The starting design is an antibody Fv with no well-defined position on its target, the large ribosomal subunit protein bL9 from Spirochaetota (the sequence may cover just one domain). All structures and outcomes here are computed predictions, not measurements.

Target sequence: MKVILLENVVGLGKAGDIKNVADGYARNYLIPKKLAEVATRKKEEQLKLLSKKLAEKAKKFYENALSMKESLEREEIEIKVKAGEEGKLFGSVTNSDVARVLKEKGFDIDKRRILLDPVKLLGEYTVKIKLDEGVVASIKLKVTQE

Starting Fv: VH: QVQLQESGPGLVKPSETLSLTCTVSGFSISLYQLHWVRQAPGKGLEWLGVIYSNEIRNYNTPFTSRLTISVDTSKNQFSLKLSSVTAADTAVYYCAREENYSLDHWGQGTLVTVSS VL: EIVLTQSPDFQSVTPKEKVTITCRASQSVLSLLHWYQQKPDQSPKLLIKHASTLQSGIPSRFSGSGSGTDFTLTINSLEAEDAATYYCQQSYPRPYTFGQGTKLEIK

Co-folded model of the target and the binder:
Amino acid sequence: MKVILLENVVGLGKAGDIKNVADGYARNYLIPKKLAEVATRKKEEQLKLLSKKLAEKAKKFYENALSMKESLEREEIEIKVKAGEEGKLFGSVTNSDVARVLKEKGFDIDKRRILLDPVKLLGEYTVKIKLDEGVVASIKLKVTQE
Amino acid sequence: QVQLQESGPGLVKPSETLSLTCTVSGFSISLYQLHWVRQAPGKGLEWLGVIYSNEIRNYNTPFTSRLTISVDTSKNQFSLKLSSVTAADTAVYYCAREENYSLDHWGQGTLVTVSS
Amino acid sequence: EIVLTQSPDFQSVTPKEKVTITCRASQSVLSLLHWYQQKPDQSPKLLIKHASTLQSGIPSRFSGSGSGTDFTLTINSLEAEDAATYYCQQSYPRPYTFGQGTKLEIK
Repeated sequence: MKVILLENVVGLGKAGDIKNVADGYARNYLIPKKLAEVATRKKEEQLKLLSKKLAEKAKKFYENALSMKESLEREEIEIKVKAGEEGKLFGSVTNSDVARVLKEKGFDIDKRRILLDPVKLLGEYTVKIKLDEGVVASIKLKVTQE
Repeated sequence: QVQLQESGPGLVKPSETLSLTCTVSGFSISLYQLHWVRQAPGKGLEWLGVIYSNEIRNYNTPFTSRLTISVDTSKNQFSLKLSSVTAADTAVYYCAREENYSLDHWGQGTLVTVSS
Repeated sequence: EIVLTQSPDFQSVTPKEKVTITCRASQSVLSLLHWYQQKPDQSPKLLIKHASTLQSGIPSRFSGSGSGTDFTLTINSLEAEDAATYYCQQSYPRPYTFGQGTKLEIK
């Protein structure tokens, strides 16, 4: 018997899955307990359409994220700071500082998307920016003596 | 069918804020990059900026301190605010949708005049 | 920022002639160069995307070619309705920029 899971069922699948199960398992356990319903052809077609729409939506988000990645990756940013012996900063350069400089370059990005451990030495660093759909942009950061 | 429509005041005083809304239909704004472009009378096209569905924004360099683009997905609208306007900001303002790196649909445009 | 320079700025043309408009980029824009038509008192309309791909609903007399820095819009047999201003626009990189425009008039 083909059924659609209404809830997560350990050892069988997740809510929304279509599974073939023994008739007795469906009729005597899954359906009475409201863990599944009979998979009609109409219901299967509805689920296939929904799955296709969700995949199309995810593809759009991914393409948009790739476009933003390309725009960001053309940028190089420089932050001039005071440093002491052996290039040690008196403070640190953080993702808040990067967000500020990116905004001056026309990119208004929430600092929580910016992955950078606090920088305590002069040098060159790679800053990662989380975008949608697992896309990550990499930007060169130069921390230099003012 | 895909449609974009600009709306807002046609006259703005110098030093005040220009505010426009683009209302869209026939597509979900959460799935597209959304742009503002302007055209001064008798002049060429000038790109102002873009907003993404994740609300990251990118502005043309001359406008970074004055321009804000916002989105309201529940109303299928996005908006433009340009602060501290002068006569140089007099233009027809267009909203546009990006599909695959091109601006495939445009609003009809709205003239905004900056005058005392 | 990328400067797009169109040529010519203006051209008066006879119907059924072949028209060529060029767009030169100050740096490579790969194939991310698009062409728009703007008739008087109308919004721009996308004609050609990605240098050479004809937008749906655009007559086949329009074509585009080029890559990198040099691009061409061609109208193979001009019609009276093609009187407009034509813009190239690049989407690689940001900020997006437009050419200054080429105005076509009918003799």

Numbering runs sequentially along each chain and follows no antibody scheme. Each variant is built on, and compared with, the best design so far, which I call the baseline.

Heavy-chain Y59D + Y101F underperforms in silico. It trades a ring for an acid in CDR-H2 and removes a hydroxyl in CDR-H3. Neither design docks convincingly, so contacts cannot explain the difference.

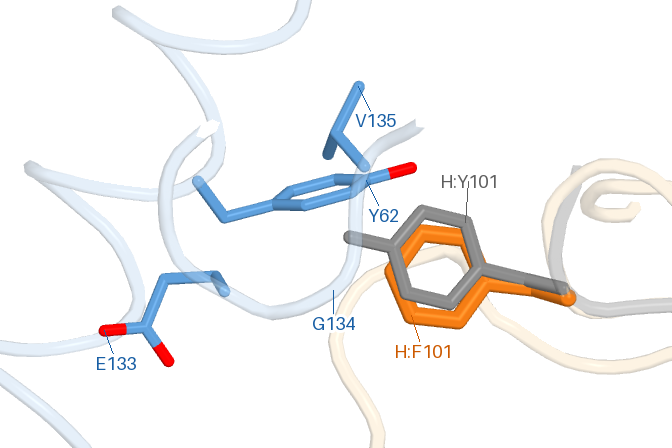
Heavy-chain Y101F near target Tyr62, Glu133 and Val135, with the old binder laid onto the new pose (old side chain gray, new one orange, target residues blue). These views use one predicted model apiece and draw its polar contacts as dashes; the description keeps to bonds found in a majority of the models.

Heavy-chain Y32Q + Y52T is computed to be unfavorable. Tyrosines in CDR-H1 and CDR-H2 become smaller polar residues. Losing aromatic surface could hurt, but without a reliable pose that is only a guess.

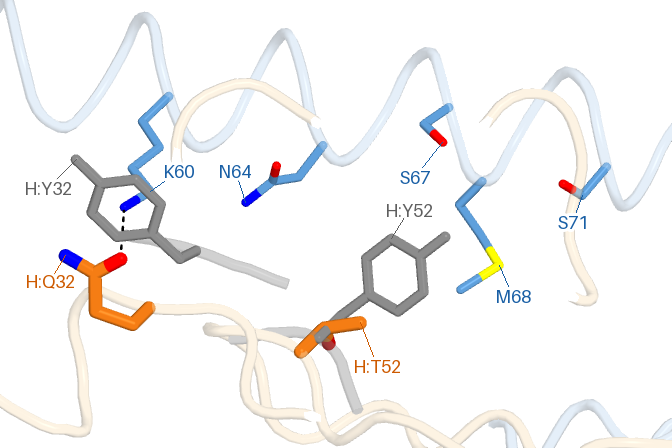
Heavy-chain Y32Q + Y52T with target Lys60, Asn64, Ser67, Met68 and Ser71.

With heavy-chain R57T, the prediction worsens. CDR-H2 gives up a long, positive side chain and the placement stays uncertain. The starting design remains the baseline.

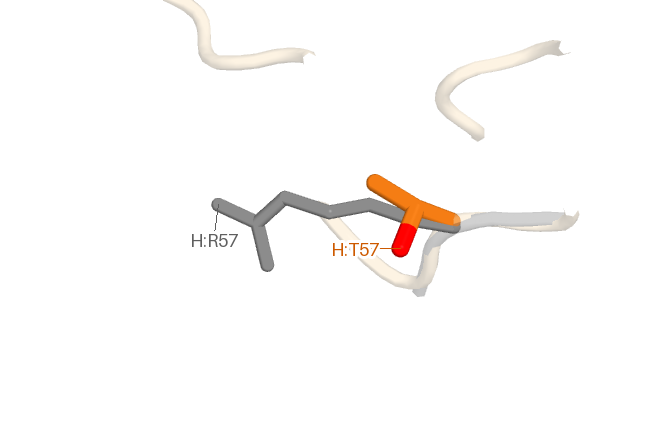
Heavy-chain R57T, with the old binder laid onto the new pose and no target residue near enough to draw.

Heavy-chain N54F outperforms the baseline in silico, and a defined pose emerges. The new CDR-H2 phenylalanine rests against target Ala65, Met68, Arg113 and Asp132, and its backbone hydrogen bonds to that arginine. Alanine, methionine and the aliphatic stem of arginine offer a nonpolar surface, which probably anchors a phenyl ring better than a small polar amide. N54F is carried forward.

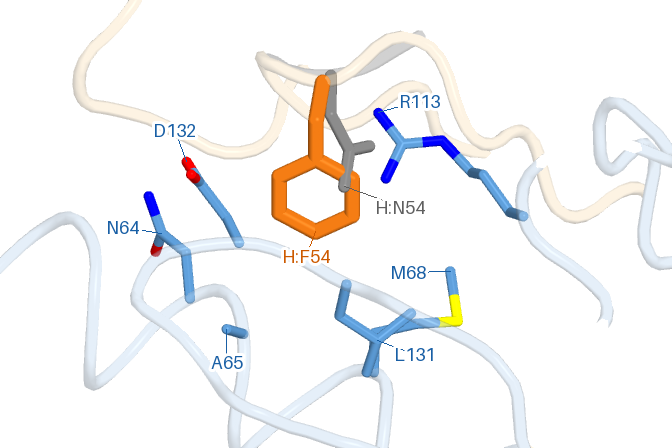
Heavy-chain N54F among target Asn64, Ala65, Met68, Arg113, Leu131 and Asp132.

Heavy-chain Q33D + Y101F is computed to be strongly unfavorable. In the baseline, heavy-chain Gln33 grazes target Asn64 and Ser67, while heavy-chain Tyr101 lies against target Ser67 and hydrogen bonds to target Glu70. The variant no longer docks reliably. Phenylalanine cannot make that bond, and aspartate may be costly to bury, but the two effects cannot be separated.

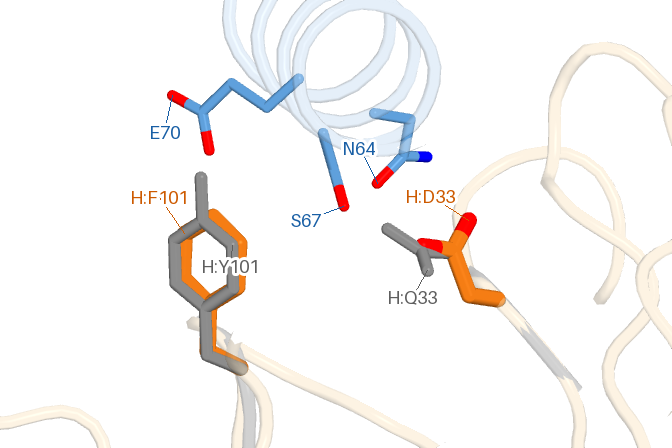
Heavy-chain Q33D + Y101F laid onto the earlier design's pose, beside target Asn64, Ser67 and Glu70.

Heavy-chain R57T, now on the N54F background, underperforms badly in silico. The arginine lies against target Asp108, and the two backbones share a hydrogen bond. With threonine the pose becomes uncertain. Since threonine could in principle keep a backbone bond, the likelier loss is arginine's reach or its positive charge beside the acid.

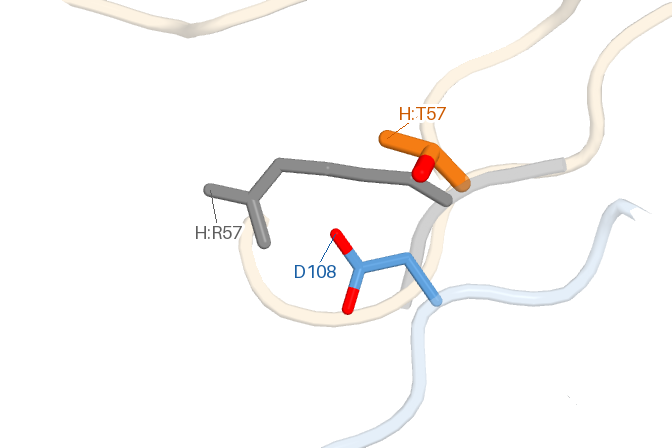
Heavy-chain R57T next to target Asp108.

With heavy-chain Y59E + light-chain Y92Q, the modelled interface deteriorates sharply. Heavy-chain Tyr59 pairs backbone to backbone with target Gly106, and light-chain Tyr92 in CDR-L3 leans on target Arg74. Without the two rings there is no dependable placement. Glutamate may be repelled by nearby target Asp108, and glutamine offers the arginine no aromatic face.

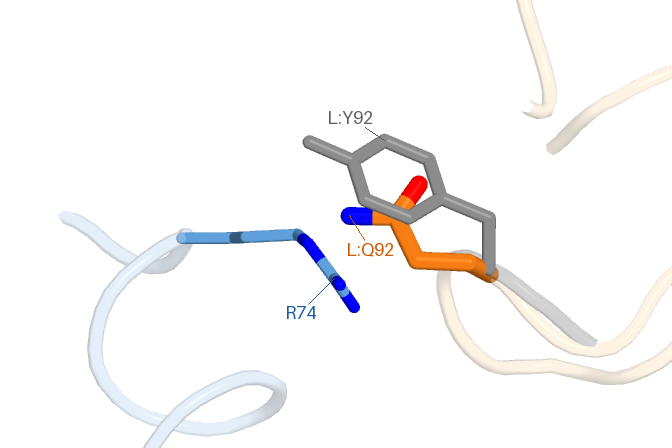
Light-chain Y92Q beside target Arg74, with the variant laid onto the earlier design's pose.

Heavy-chain L31E + Q33P is computed to be favorable. In CDR-H1, the old leucine contacts target Lys57 and Phe61 and makes a backbone hydrogen bond to target Asn64. Glutamate keeps only the lysine as a partner but forms a salt bridge with it. Proline settles against target Asn64, which glutamine only brushed, while heavy-chain Phe54 loses its packing against target Arg113. Charge pairing and a stiffer loop may both help, though neither is isolated. Both mutations join the baseline.

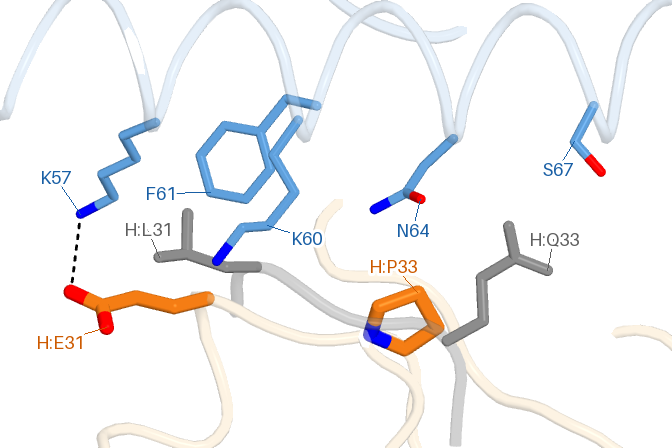
Heavy-chain L31E + Q33P with target Lys57, Lys60, Phe61, Asn64 and Ser67.

Heavy-chain I56V + Y101F improves the modelled interface. Valine in CDR-H2 keeps isoleucine's hydrophobic contacts with target Met68 and Ile109 but no longer reaches target Arg113. The CDR-H3 ring, which in this baseline only rests on target Ser67, now meets target Glu63 too. Elsewhere, light-chain Tyr92 gains packing and a hydrogen bond with target Glu70, and light-chain Arg94 bonds to the backbone of target Ser67. The trimmed side chains may let the Fv reseat. Both mutations are kept, although Y101F also appears in two losing pairs and its own contribution is unknown.

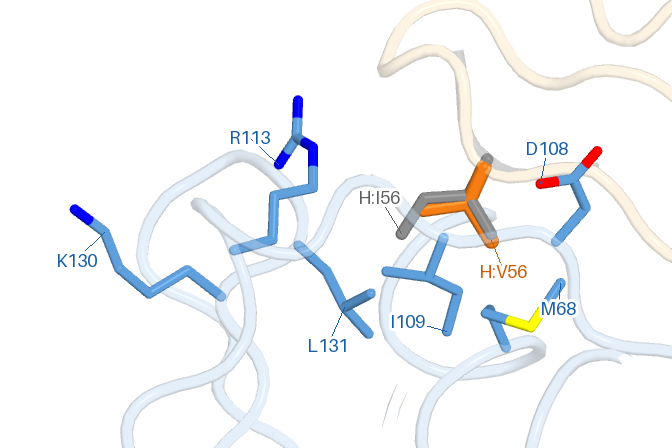
Heavy-chain I56V with target Met68, Asp108, Ile109, Arg113, Lys130 and Leu131.

Heavy-chain E31F + P33T falls far below the baseline in silico. The salt bridge to target Lys57 and the proline against target Asn64 are removed together, and no clear pose survives. This fits a role for the acid, the rigid ring or both.

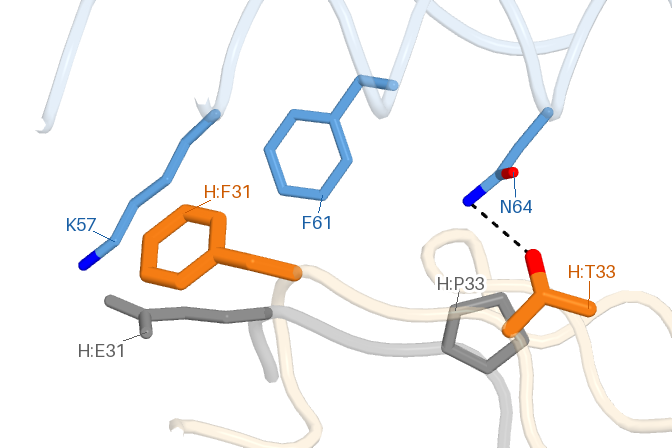
Heavy-chain E31F + P33T near target Lys57, Phe61 and Asn64.

With heavy-chain N100H, the modelled interface improves. Asparagine at this CDR-H3 position hardly reaches target Glu63, whereas histidine hydrogen bonds to it and lies along target Lys60. Heavy-chain Tyr32 also gains a hydrogen bond to that lysine. The imidazole plausibly suits these neighboring helical turns because it combines extra reach, a flat face and polar nitrogens. This variant becomes the baseline.

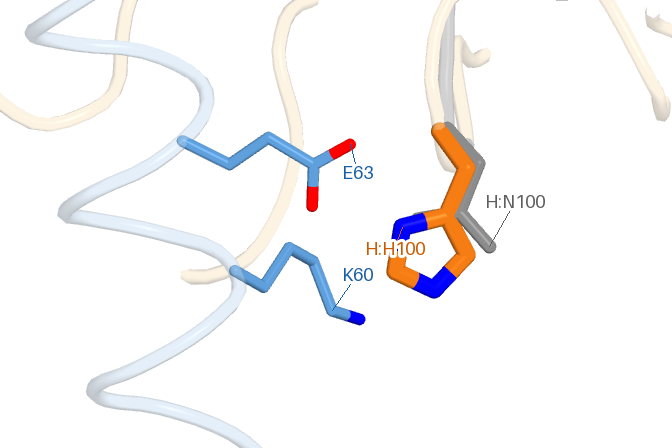
Heavy-chain N100H with target Lys60 and Glu63.

Light-chain R94Y is computed to be unfavorable. The CDR-L3 arginine hydrogen bonds to target Ser67, at both backbone and side chain, and to target Ser71, while packing against target Met68 and Ser71. Tyrosine touches target Ser71 and Phe107 but makes none of those bonds. Hydrogen bonds from heavy-chain Asn58 to target Gly106 and from light-chain Tyr92 to target Arg74 also disappear. Gains elsewhere, including a salt bridge between heavy-chain Arg57 and target Asp108, apparently do not repay the lost polar network.

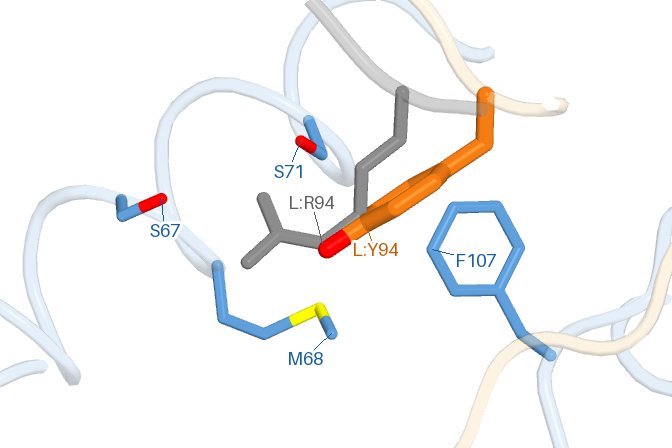
Light-chain R94Y among target Ser67, Met68, Ser71 and Phe107.

Heavy-chain E31Q + N58H underperforms in silico. Neutral glutamine gives up the salt bridge and only skims target Lys57, Lys60 and Phe61. Histidine sits against target Gly106 and Phe107 but lacks asparagine's hydrogen bond to the glycine backbone. Light-chain Arg94 also loses packing with target Ser71. Each mutation removes a specific polar interaction, so either could be responsible.

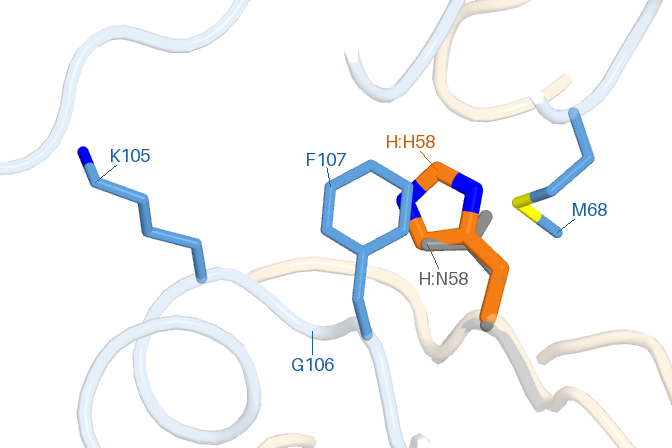
Heavy-chain N58H beside target Met68, Lys105, Gly106 and Phe107.

For heavy-chain P33F + light-chain R94N, the computed result is very unfavorable. The Fv loses its defined placement. Phenylalanine may be too bulky where proline meets target Asn64, and asparagine is probably too short to bridge target Ser67 and Ser71 as arginine does.

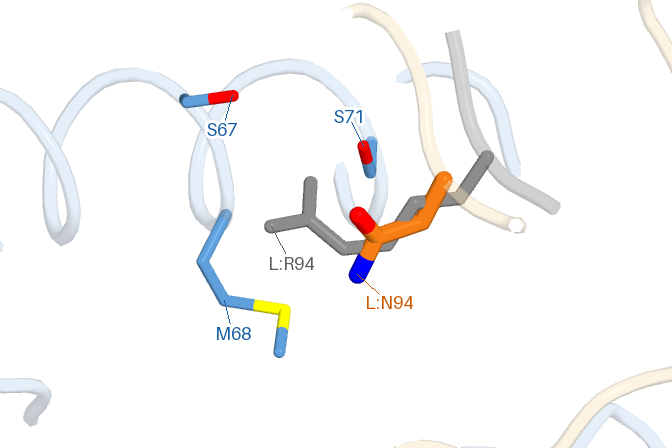
Light-chain R94N with target Ser67, Met68 and Ser71.

Heavy-chain Y59K underperforms by a wide margin in silico. Besides its backbone bond with target Gly106, the tyrosine in this baseline packs against and hydrogen bonds to target Asp108. Lysine looks like a natural partner for that acid, yet no trustworthy pose remains. Variants with aspartate or glutamate here also lose, albeit with other mutations, which suggests that the phenol ring matters more than charge.

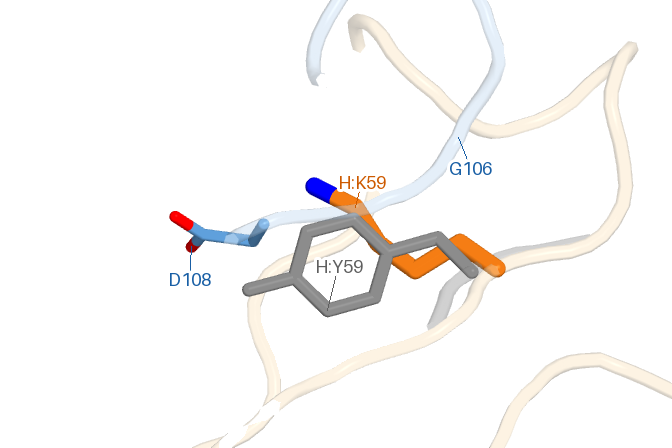
Heavy-chain Y59K near target Gly106 and Asp108.

With heavy-chain N58A + E99Y, the modelled interface deteriorates severely. Alanine loses the hydrogen bond to the target Gly106 backbone and the packing against target Phe107, leaving only glancing contacts. The new CDR-H3 tyrosine lies against target Lys60, which glutamate scarcely reached. Meanwhile, light-chain Tyr92 loses its bond to target Arg74, and light-chain Arg94 its bond to the target Ser67 backbone. The added packing seems a poor trade for these hydrogen bonds.

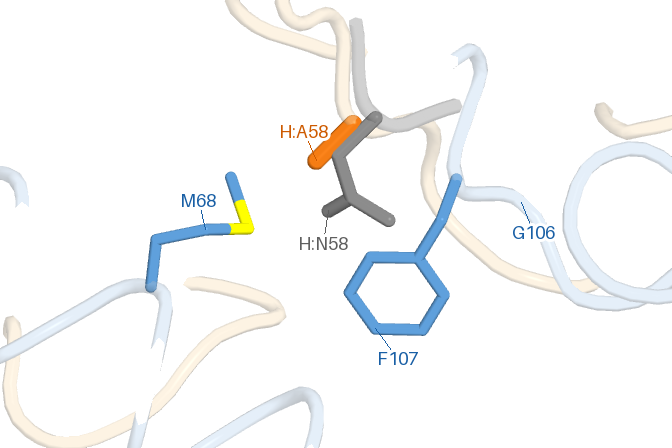
Heavy-chain N58A with target Met68, Gly106 and Phe107.

Heavy-chain E99T + light-chain R94S is computed to be highly unfavorable. Threonine drops glutamate's faint contact with target Lys60, and serine replaces the arginine network with just a backbone hydrogen bond to target Ser71. Light-chain Pro93 gains contact with that target serine, but hydrogen bonds to target Lys60 and Arg74 vanish, as does the packing of heavy-chain Phe54 against target Asn64. The missing arginine is the likelier cause, since every variant replacing it loses, though E99T may contribute.

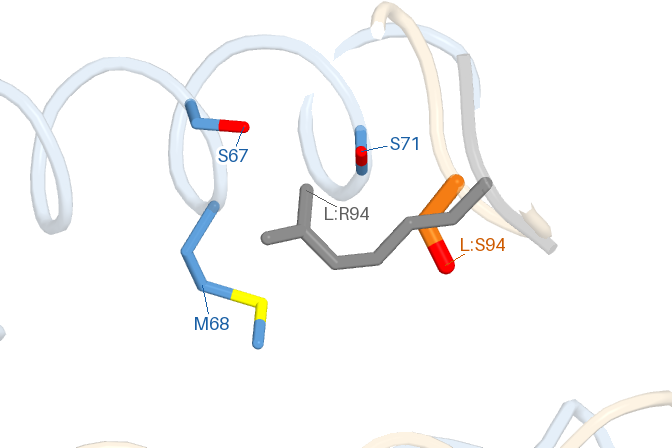
Light-chain R94S beside target Ser67, Met68 and Ser71.

The best design overall is heavy-chain L31E + Q33P + N54F + I56V + N100H + Y101F, with the light chain unchanged. It far outperforms the start in silico, and its interface is predicted with moderate confidence.

Its sequence: VH: QVQLQESGPGLVKPSETLSLTCTVSGFSISEYPLHWVRQAPGKGLEWLGVIYSFEVRNYNTPFTSRLTISVDTSKNQFSLKLSSVTAADTAVYYCAREEHFSLDHWGQGTLVTVSS VL: EIVLTQSPDFQSVTPKEKVTITCRASQSVLSLLHWYQQKPDQSPKLLIKHASTLQSGIPSRFSGSGSGTDFTLTINSLEAEDAATYYCQQSYPRPYTFGQGTKLEIK

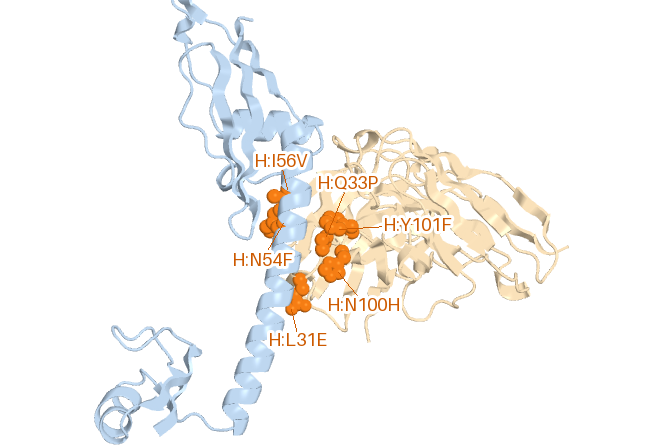
The whole final complex, with the target pale blue, the binder pale orange and side chains that differ from the start as orange spheres.

Against this target, the predictions favor a hydrophobic center surrounded by specific polar contacts. The center is an aromatic ring at heavy-chain position 54, against target Ala65, Met68 and Leu131, flanked by heavy-chain Tyr52 and an aliphatic residue at heavy-chain position 56. Beside it, heavy-chain Arg57, Asn58 and Tyr59 hold the target loop from Gly106 to Asp108, and their side chains appear to matter even where the hydrogen bonds run through the backbone.

Along the target helix, the models prefer an acid at heavy-chain position 31 for target Lys57, a compact proline at heavy-chain position 33 for target Asn64, and histidine at heavy-chain position 100 for target Lys60 and Glu63. Heavy-chain Phe101 and light-chain Tyr92 supply aromatic packing, and light-chain Arg94 provides a long hydrogen-bond donor for target Ser67 and Ser71. Of the retained mutations, only N54F and N100H show a predicted benefit alone.

The predictions argue against shortening heavy-chain Arg57, putting a charge in place of heavy-chain Tyr59, or trading the hydrogen bonds of heavy-chain Asn58 and light-chain Arg94 for packing alone.